Substitutions in a minibinder against a DUF1851 protein

The target was a DUF1851 domain-containing protein from Gammaproteobacteria.

Target sequence: MKKLLITLICMVSISNSANAYEIFKPIDTKETISCWASSFPNYTEIIGYSSLGHIFMKSPSDNAYAVLHPFKKGAKSYGVFENTAQFEKQILQEESFQTFVLNLDHVEQIGKHLGPLKEEEIYIPHPYPFLGGDESIDSYSKGNVWVMLEIVGQFYDVCS

Starting binder sequence: QKKLKKELVKEFKKFFKKVFKNIDKDDPEEYLKIKIKFFNLIAKFFQYYLKINELSPSMNKEEKKKALKEVLKEFEEELEELVQ

All structures and changes in binding described here were predicted, not measured.

1. F39L replaced a phenylalanine in the binder's second helix that lay against target Ile151, Gln154 and Phe155. The variant was predicted to be a weaker binder than its parent, the starting design, and was discarded. It could not be placed reliably on the target. Leucine may have been too small to cover this largely nonpolar patch.

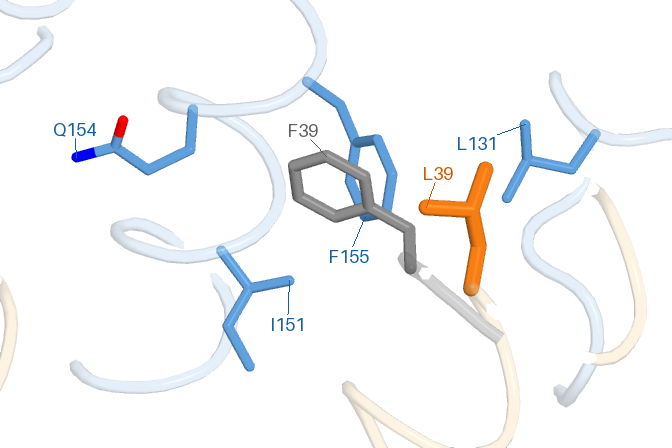
F39L beside Leu131, Ile151, Gln154 and Phe155, with the old side chain gray, the new one orange and target residues blue. Throughout, dashed lines are the polar contacts of just the one model drawn; the discussion ignores those that don't recur across predictions.

2. F12Y added a hydroxyl to a ring in the binder's first helix that rested on target Gln154. Predicted affinity declined, and Phe12 was kept. The binding arrangement was again uncertain, but the site may have lacked room or a hydrogen-bonding partner for the hydroxyl.

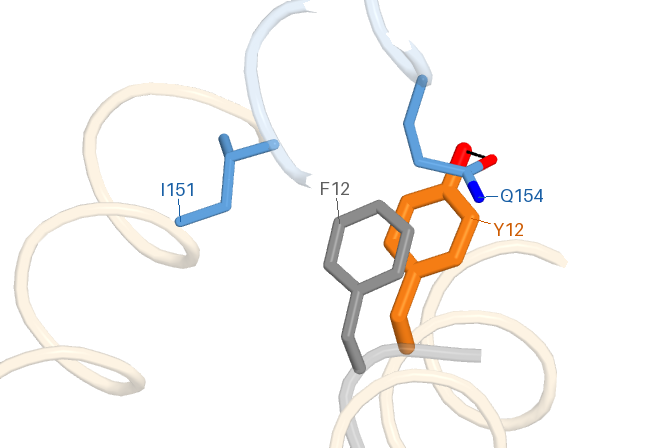
F12Y with target Ile151 and Gln154.

3. Q1M+F46N changed the binder's terminal Gln1, hydrogen-bonded to target Asn144, and second-helix Phe46, which lay against target Val147 and Ile151. According to the model, the pair probably raised affinity greatly, and this design became the parent. Met1 only grazed the target, whereas Asn46 nestled against target Gly143, Asn144 and Val147 and hydrogen-bonded to the Asn144 backbone. The binder's Tyr49 and Leu50 also gained contacts. A small amide may have let the helix settle against exposed backbone, although neither substitution was tested alone.

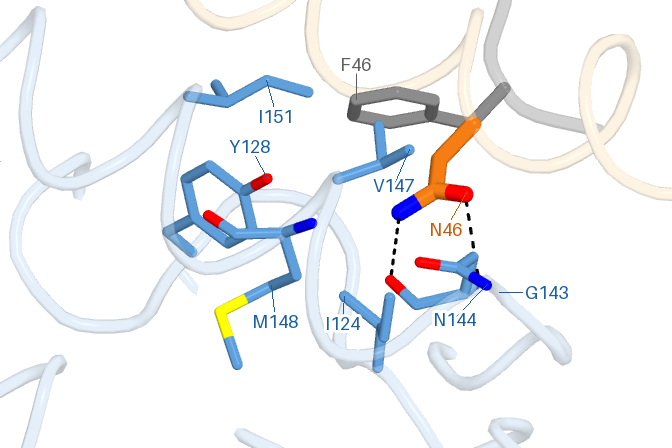
F46N among target Ile124, Tyr128, Gly143, Asn144, Val147, Met148 and Ile151.

4. E54N removed a negative charge from the binder's second helix, where Glu54 in this parent only brushed target Glu121. The variant was predicted to bind far more weakly than the parent and was dropped. No dependable complex emerged, and the marginal contact of Glu54 did not explain so large a loss.

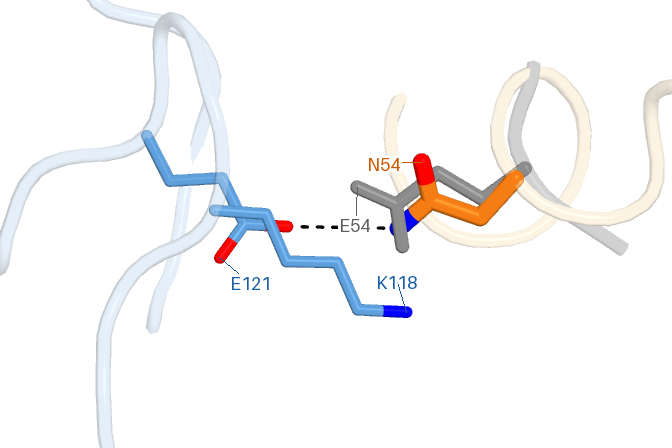
E54N near target Lys118 and Glu121.

5. V9L+K13Q altered the binder's first helix, where Val9 rested on target Glu150 and Lys13 scarcely reached target Gln154. Computed affinity declined, so the parent stood. The binder shifted, with Leu9 meeting target Trp146 and Val147, and Gln13 hydrogen-bonding to target Ser34 and Glu150. The binder's Lys5 gained a salt bridge to target Glu120 but lost its hold on target Thr32 and Trp146. The new interactions apparently did not repay those displaced.

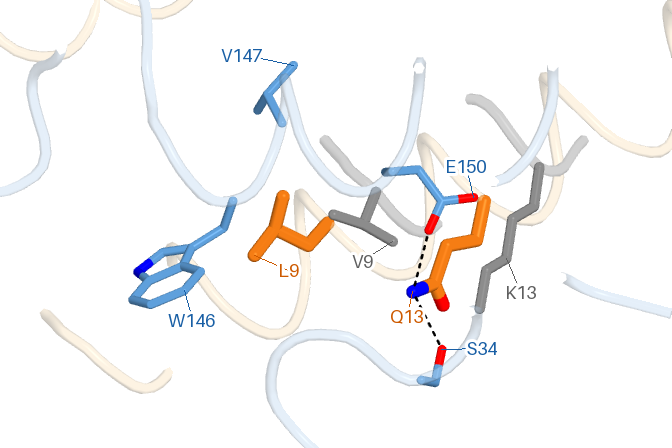
V9L+K13Q with target Ser34, Trp146, Val147 and Glu150, the old binder superimposed on the new pose.

6. L8I+F12M+K13R+N40M involved both binder helices. In the parent, Leu8 touched target Val147, Phe12 touched target Ile151, Lys13 skimmed target Gln154, and Asn40 lay against target Leu131. In the model, the combination probably strengthened binding greatly, and it became the new parent.

Ile8 made no lasting contact, but Met12 spread across target Val147, Glu150 and Ile151. Arg13 formed a hydrogen bond to target Ser34 and a salt bridge to target Glu150, while Met40 covered target Pro127 and Leu131. The binder's Lys6 also paired with target Glu31. Flexible methionines on nonpolar surfaces and arginine beside an acid were plausible contributors, but their effects could not be separated.

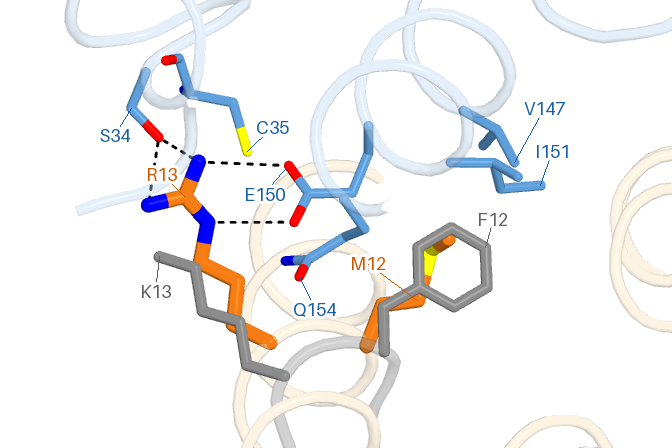
K13R and F12M with target Ser34, Cys35, Val147, Glu150, Ile151 and Gln154, the old binder overlaid on the new pose.

7. M59W replaced a binder loop residue that had no persistent contact with the target. The variant was predicted to be a stronger binder than the parent and was carried forward. Trp59 also stayed clear of the target, although the binder's Ile36 gained contact with target Phe155. Any benefit was presumably indirect, and the contacts did not reveal its mechanism.

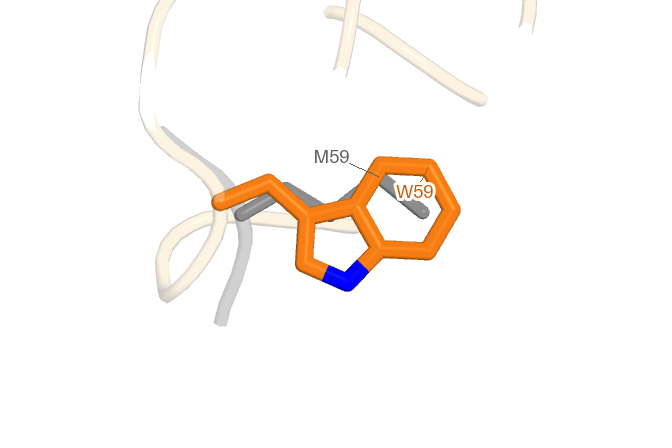
M59W, with no target residue near enough to be drawn.

8. K2E+F39Y+F45L+E54K changed the binder's Lys2, which made no steady contact; Phe39, against target Ile151, Gln154 and Phe155; Phe45, against target Val147; and Glu54, now salt-bridged to target Lys118 though close to target Glu121. Predicted affinity fell sharply, and the design was rejected.

Tyr39 kept the ring's contacts and added hydrogen bonds to the target backbone, while Glu2 remained uninvolved. However, Leu45 lost Val147, and Lys54 put a positive charge beside Lys118. Repulsion and poorer nonpolar packing may both have mattered, but no single substitution could be blamed.

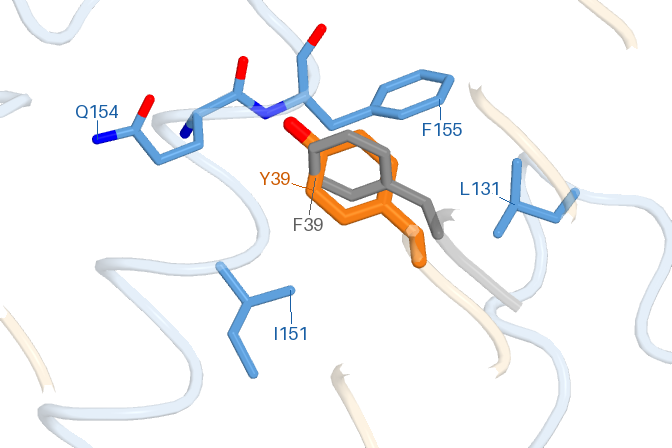
F39Y with target Leu131, Ile151, Gln154 and Phe155.

9. K5I+A43G replaced the binder's Lys5, which lay along target Trp146, and Ala43, which met target Tyr128. The model indicated that the pair probably lowered affinity greatly, and neither was retained. Ile5 touched target Asn144, Trp146 and Val147, but Gly43 hardly reached Tyr128. Glycine removes a methyl group and tends to destabilize helices, while isoleucine gave up lysine's charge and flexibility. Either change could have contributed.

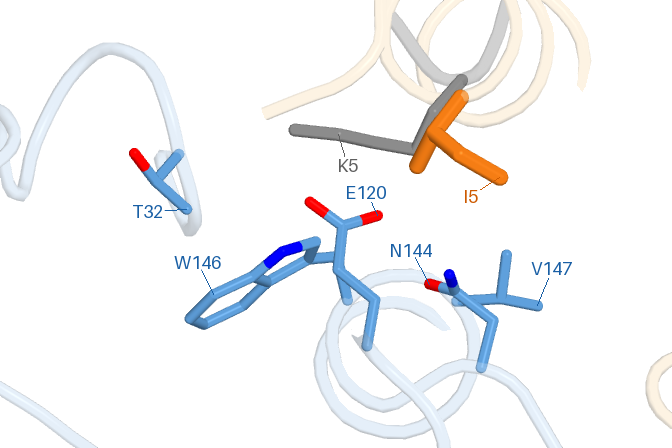
K5I with target Thr32, Glu120, Asn144, Trp146 and Val147.

10. Q47A shortened a side chain in the binder's second helix that lay against target Ser141 and hydrogen-bonded to it. The variant was predicted to bind much more weakly, so Gln47 stayed. Ala47 only grazed target Lys142, and the binder's Met12, Ile36 and Phe45 lost contacts as well. Glutamine's reach and amide group probably helped seat the binder against this target strand.

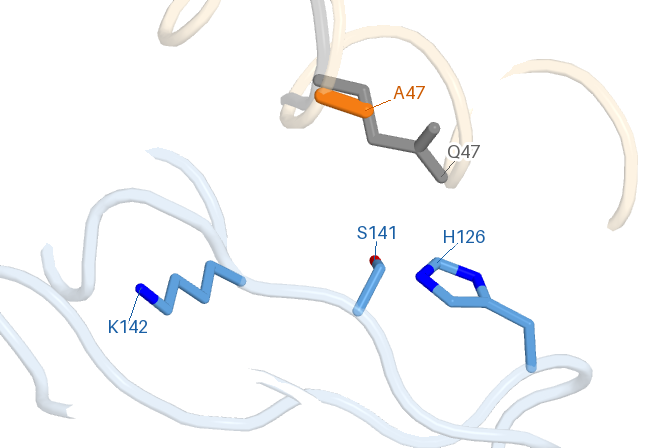
Q47A near target His126, Ser141 and Lys142.

11. L50S+N53I changed the binder's Leu50, which rested on target Glu121, Lys142, Gly143 and Asn144, and nearby Asn53, which had no regular target partner. Modelled affinity declined steeply, leaving the parent in place. Ser50 hydrogen-bonded to the backbone of target Asn144 but lost leucine's broad contact, and Ile53 did not engage. The lost packing was a likely cause, though this design could not separate the substitutions.

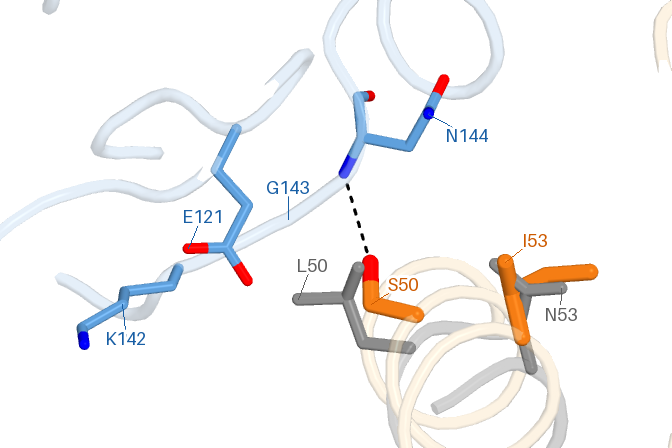
L50S+N53I with target Glu121, Lys142, Gly143 and Asn144.

12. I42L+E54N altered the binder's Ile42, in faint contact with target Ile151, and Glu54, paired with target Lys118. According to the model, this probably lowered affinity, and the design was set aside. Leu42 remained marginal, Asn54 lost the salt bridge, and the binder's Ile36 parted from target Phe155. These contacts alone could not show which substitution was responsible.

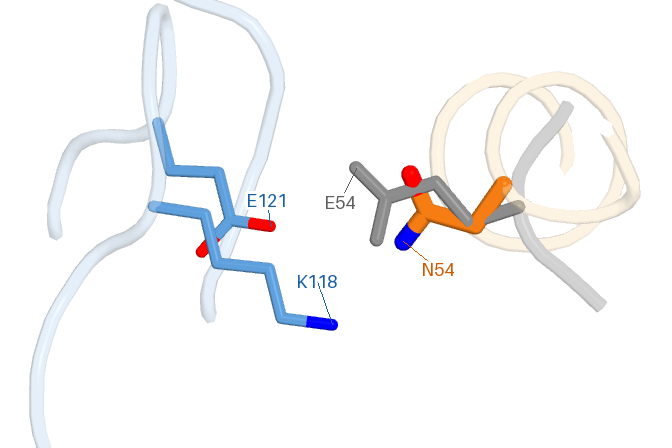
E54N beside target Lys118 and Glu121.

13. L50S, now alone, again removed the binder leucine spanning target Glu121 and Lys142 through Asn144. The variant was predicted to be a far weaker binder than the parent and was discarded. Ser50 hydrogen-bonded to target Glu121 and touched target Gly143, while distant contacts loosened. L50S was thus sufficient for a large loss, suggesting that a hydrogen bond could not replace leucine's bulk, even among polar neighbors.

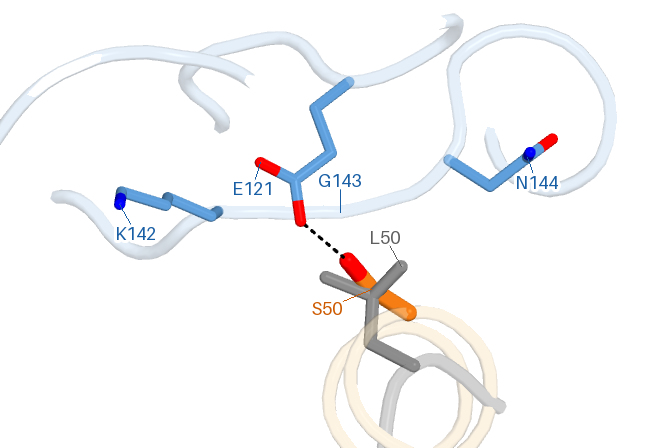
L50S with target Glu121, Lys142, Gly143 and Asn144.

14. E54N, alone on the current parent, replaced the binder glutamate lying between target Lys118 and Glu121. Predicted affinity held about steady, and the parent was kept. Asn54 only brushed Glu121, so lost attraction to the lysine may have been offset by relief of repulsion from the acid. This pointed toward I42L as the liability in design 12. The contrast with design 4 suggested that the effect of E54N depended on the rest of the binder.

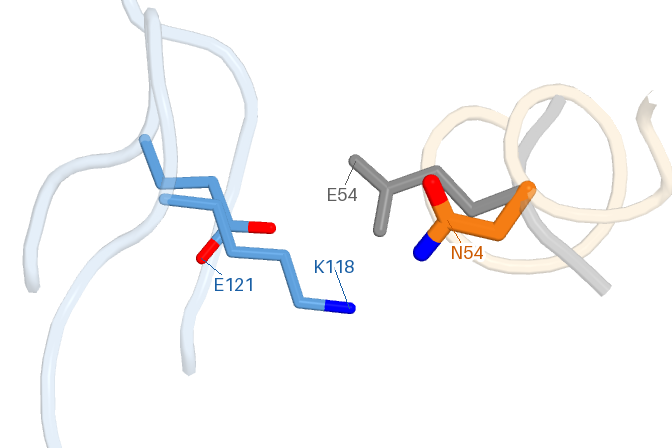
E54N with target Lys118 and Glu121.

15. K2E+F16I+F39K+Y49R changed the binder's noncontacting Lys2 and several of its aromatic residues: Phe16 on target Gln154, Phe39 on target Ile151, Gln154 and Phe155, and Tyr49 on target Asn144 and Val147. In the model, the set probably reduced affinity greatly, and it was rejected. The complex could not be modelled with confidence. Removing rings and bringing charges onto partly nonpolar surfaces were plausible causes, with individual shares unknown.

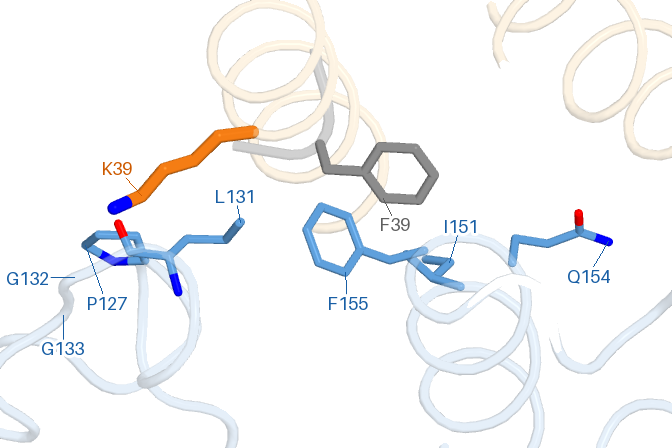
F39K with target Pro127, Leu131, Gly132, Gly133, Ile151, Gln154 and Phe155, the variant superimposed on the earlier design's pose.

16. K5I+I42L replaced the binder's Lys5, against target Trp146, and Ile42, just within reach of target Ile151. The variant was predicted to bind far more weakly than the parent, which was retained. Ile5 met target Asn144 and Trp146, and Leu42 lay more firmly against Ile151. However, the binder lost contacts through Ile36, Met40 and Ala43. Closer local packing may have disturbed the fit of its second helix.

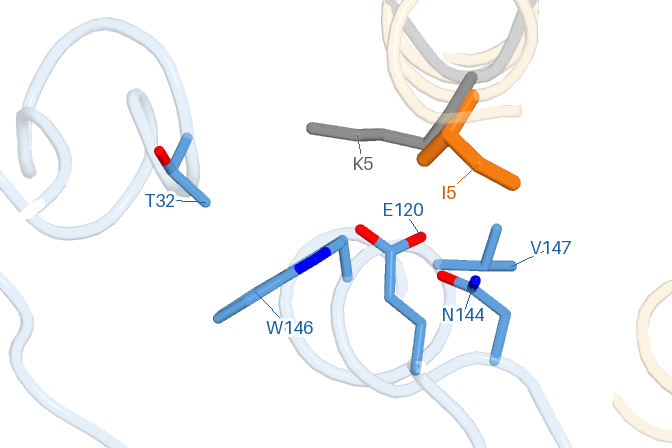
K5I beside target Thr32, Glu120, Asn144, Trp146 and Val147.

17. F16N+L50S put small polar residues in place of the binder's Phe16, on target Gln154, and Leu50, on target Glu121 and Lys142 through Asn144. Computed affinity dropped sharply, and the design was not kept. Asn16 hydrogen-bonded to target Gln154 and Ser50 to the backbone of target Asn144, apparently without compensating for lost packing. Since L50S alone had caused a large predicted loss, the effect of F16N remained unclear.

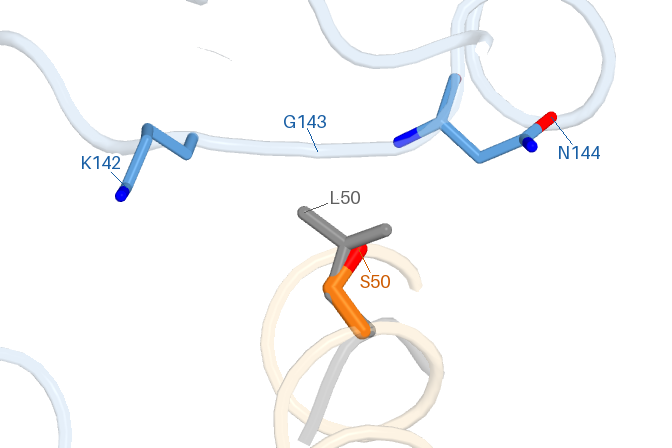
L50S with target Lys142, Gly143 and Asn144, the old binder overlaid on the new pose.

The best design overall was design 7, carrying Q1M+L8I+F12M+K13R+N40M+F46N+M59W. It had a confidently modelled interface and was predicted to bind far more strongly than the starting design.

Final binder sequence: MKKLKKEIVKEMRKFFKKVFKNIDKDDPEEYLKIKIKFFMLIAKFNQYYLKINELSPSWNKEEKKKALKEVLKEFEEELEELVQ

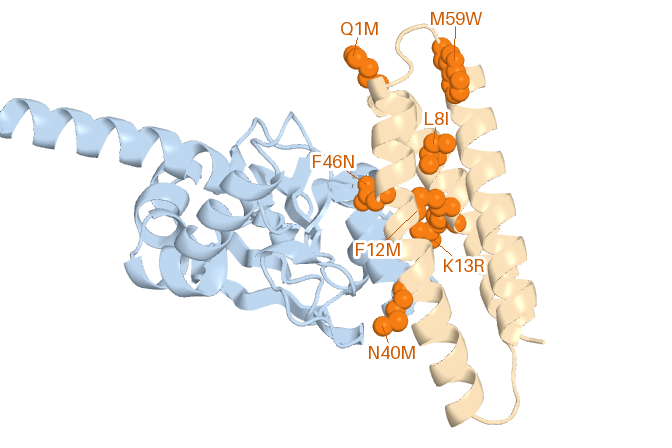
The final complex, with the target pale blue, the binder pale orange and side chains that differ from the start as orange spheres.

The predictions favored a binder that covered the target's helical face from Val147 to Phe155 while holding the stretch from Ser141 to Asn144. Single substitutions gave the clearest support to the binder's Phe39 for aromatic coverage, Gln47 for a long hydrogen-bonding reach, and Leu50 for nonpolar bulk. Trp59 was favored away from the interface.

Evidence from combinations favored flexible, nonpolar methionines at binder positions 12 and 40, arginine at 13 near target Ser34 and Glu150, and a small amide at 46 against the target backbone. It also supported keeping the binder's Lys5, Ile42 and Ala43, and more tentatively its aromatic residues at 16, 45 and 49.

The predictions argued against shrinking binder positions 39, 47 or 50, placing tyrosine at 12, and trading broad packing for an isolated hydrogen bond. Glutamate was the safest choice at binder position 54, since asparagine was tolerated only in the later parent and lysine faced a like charge on target Lys118.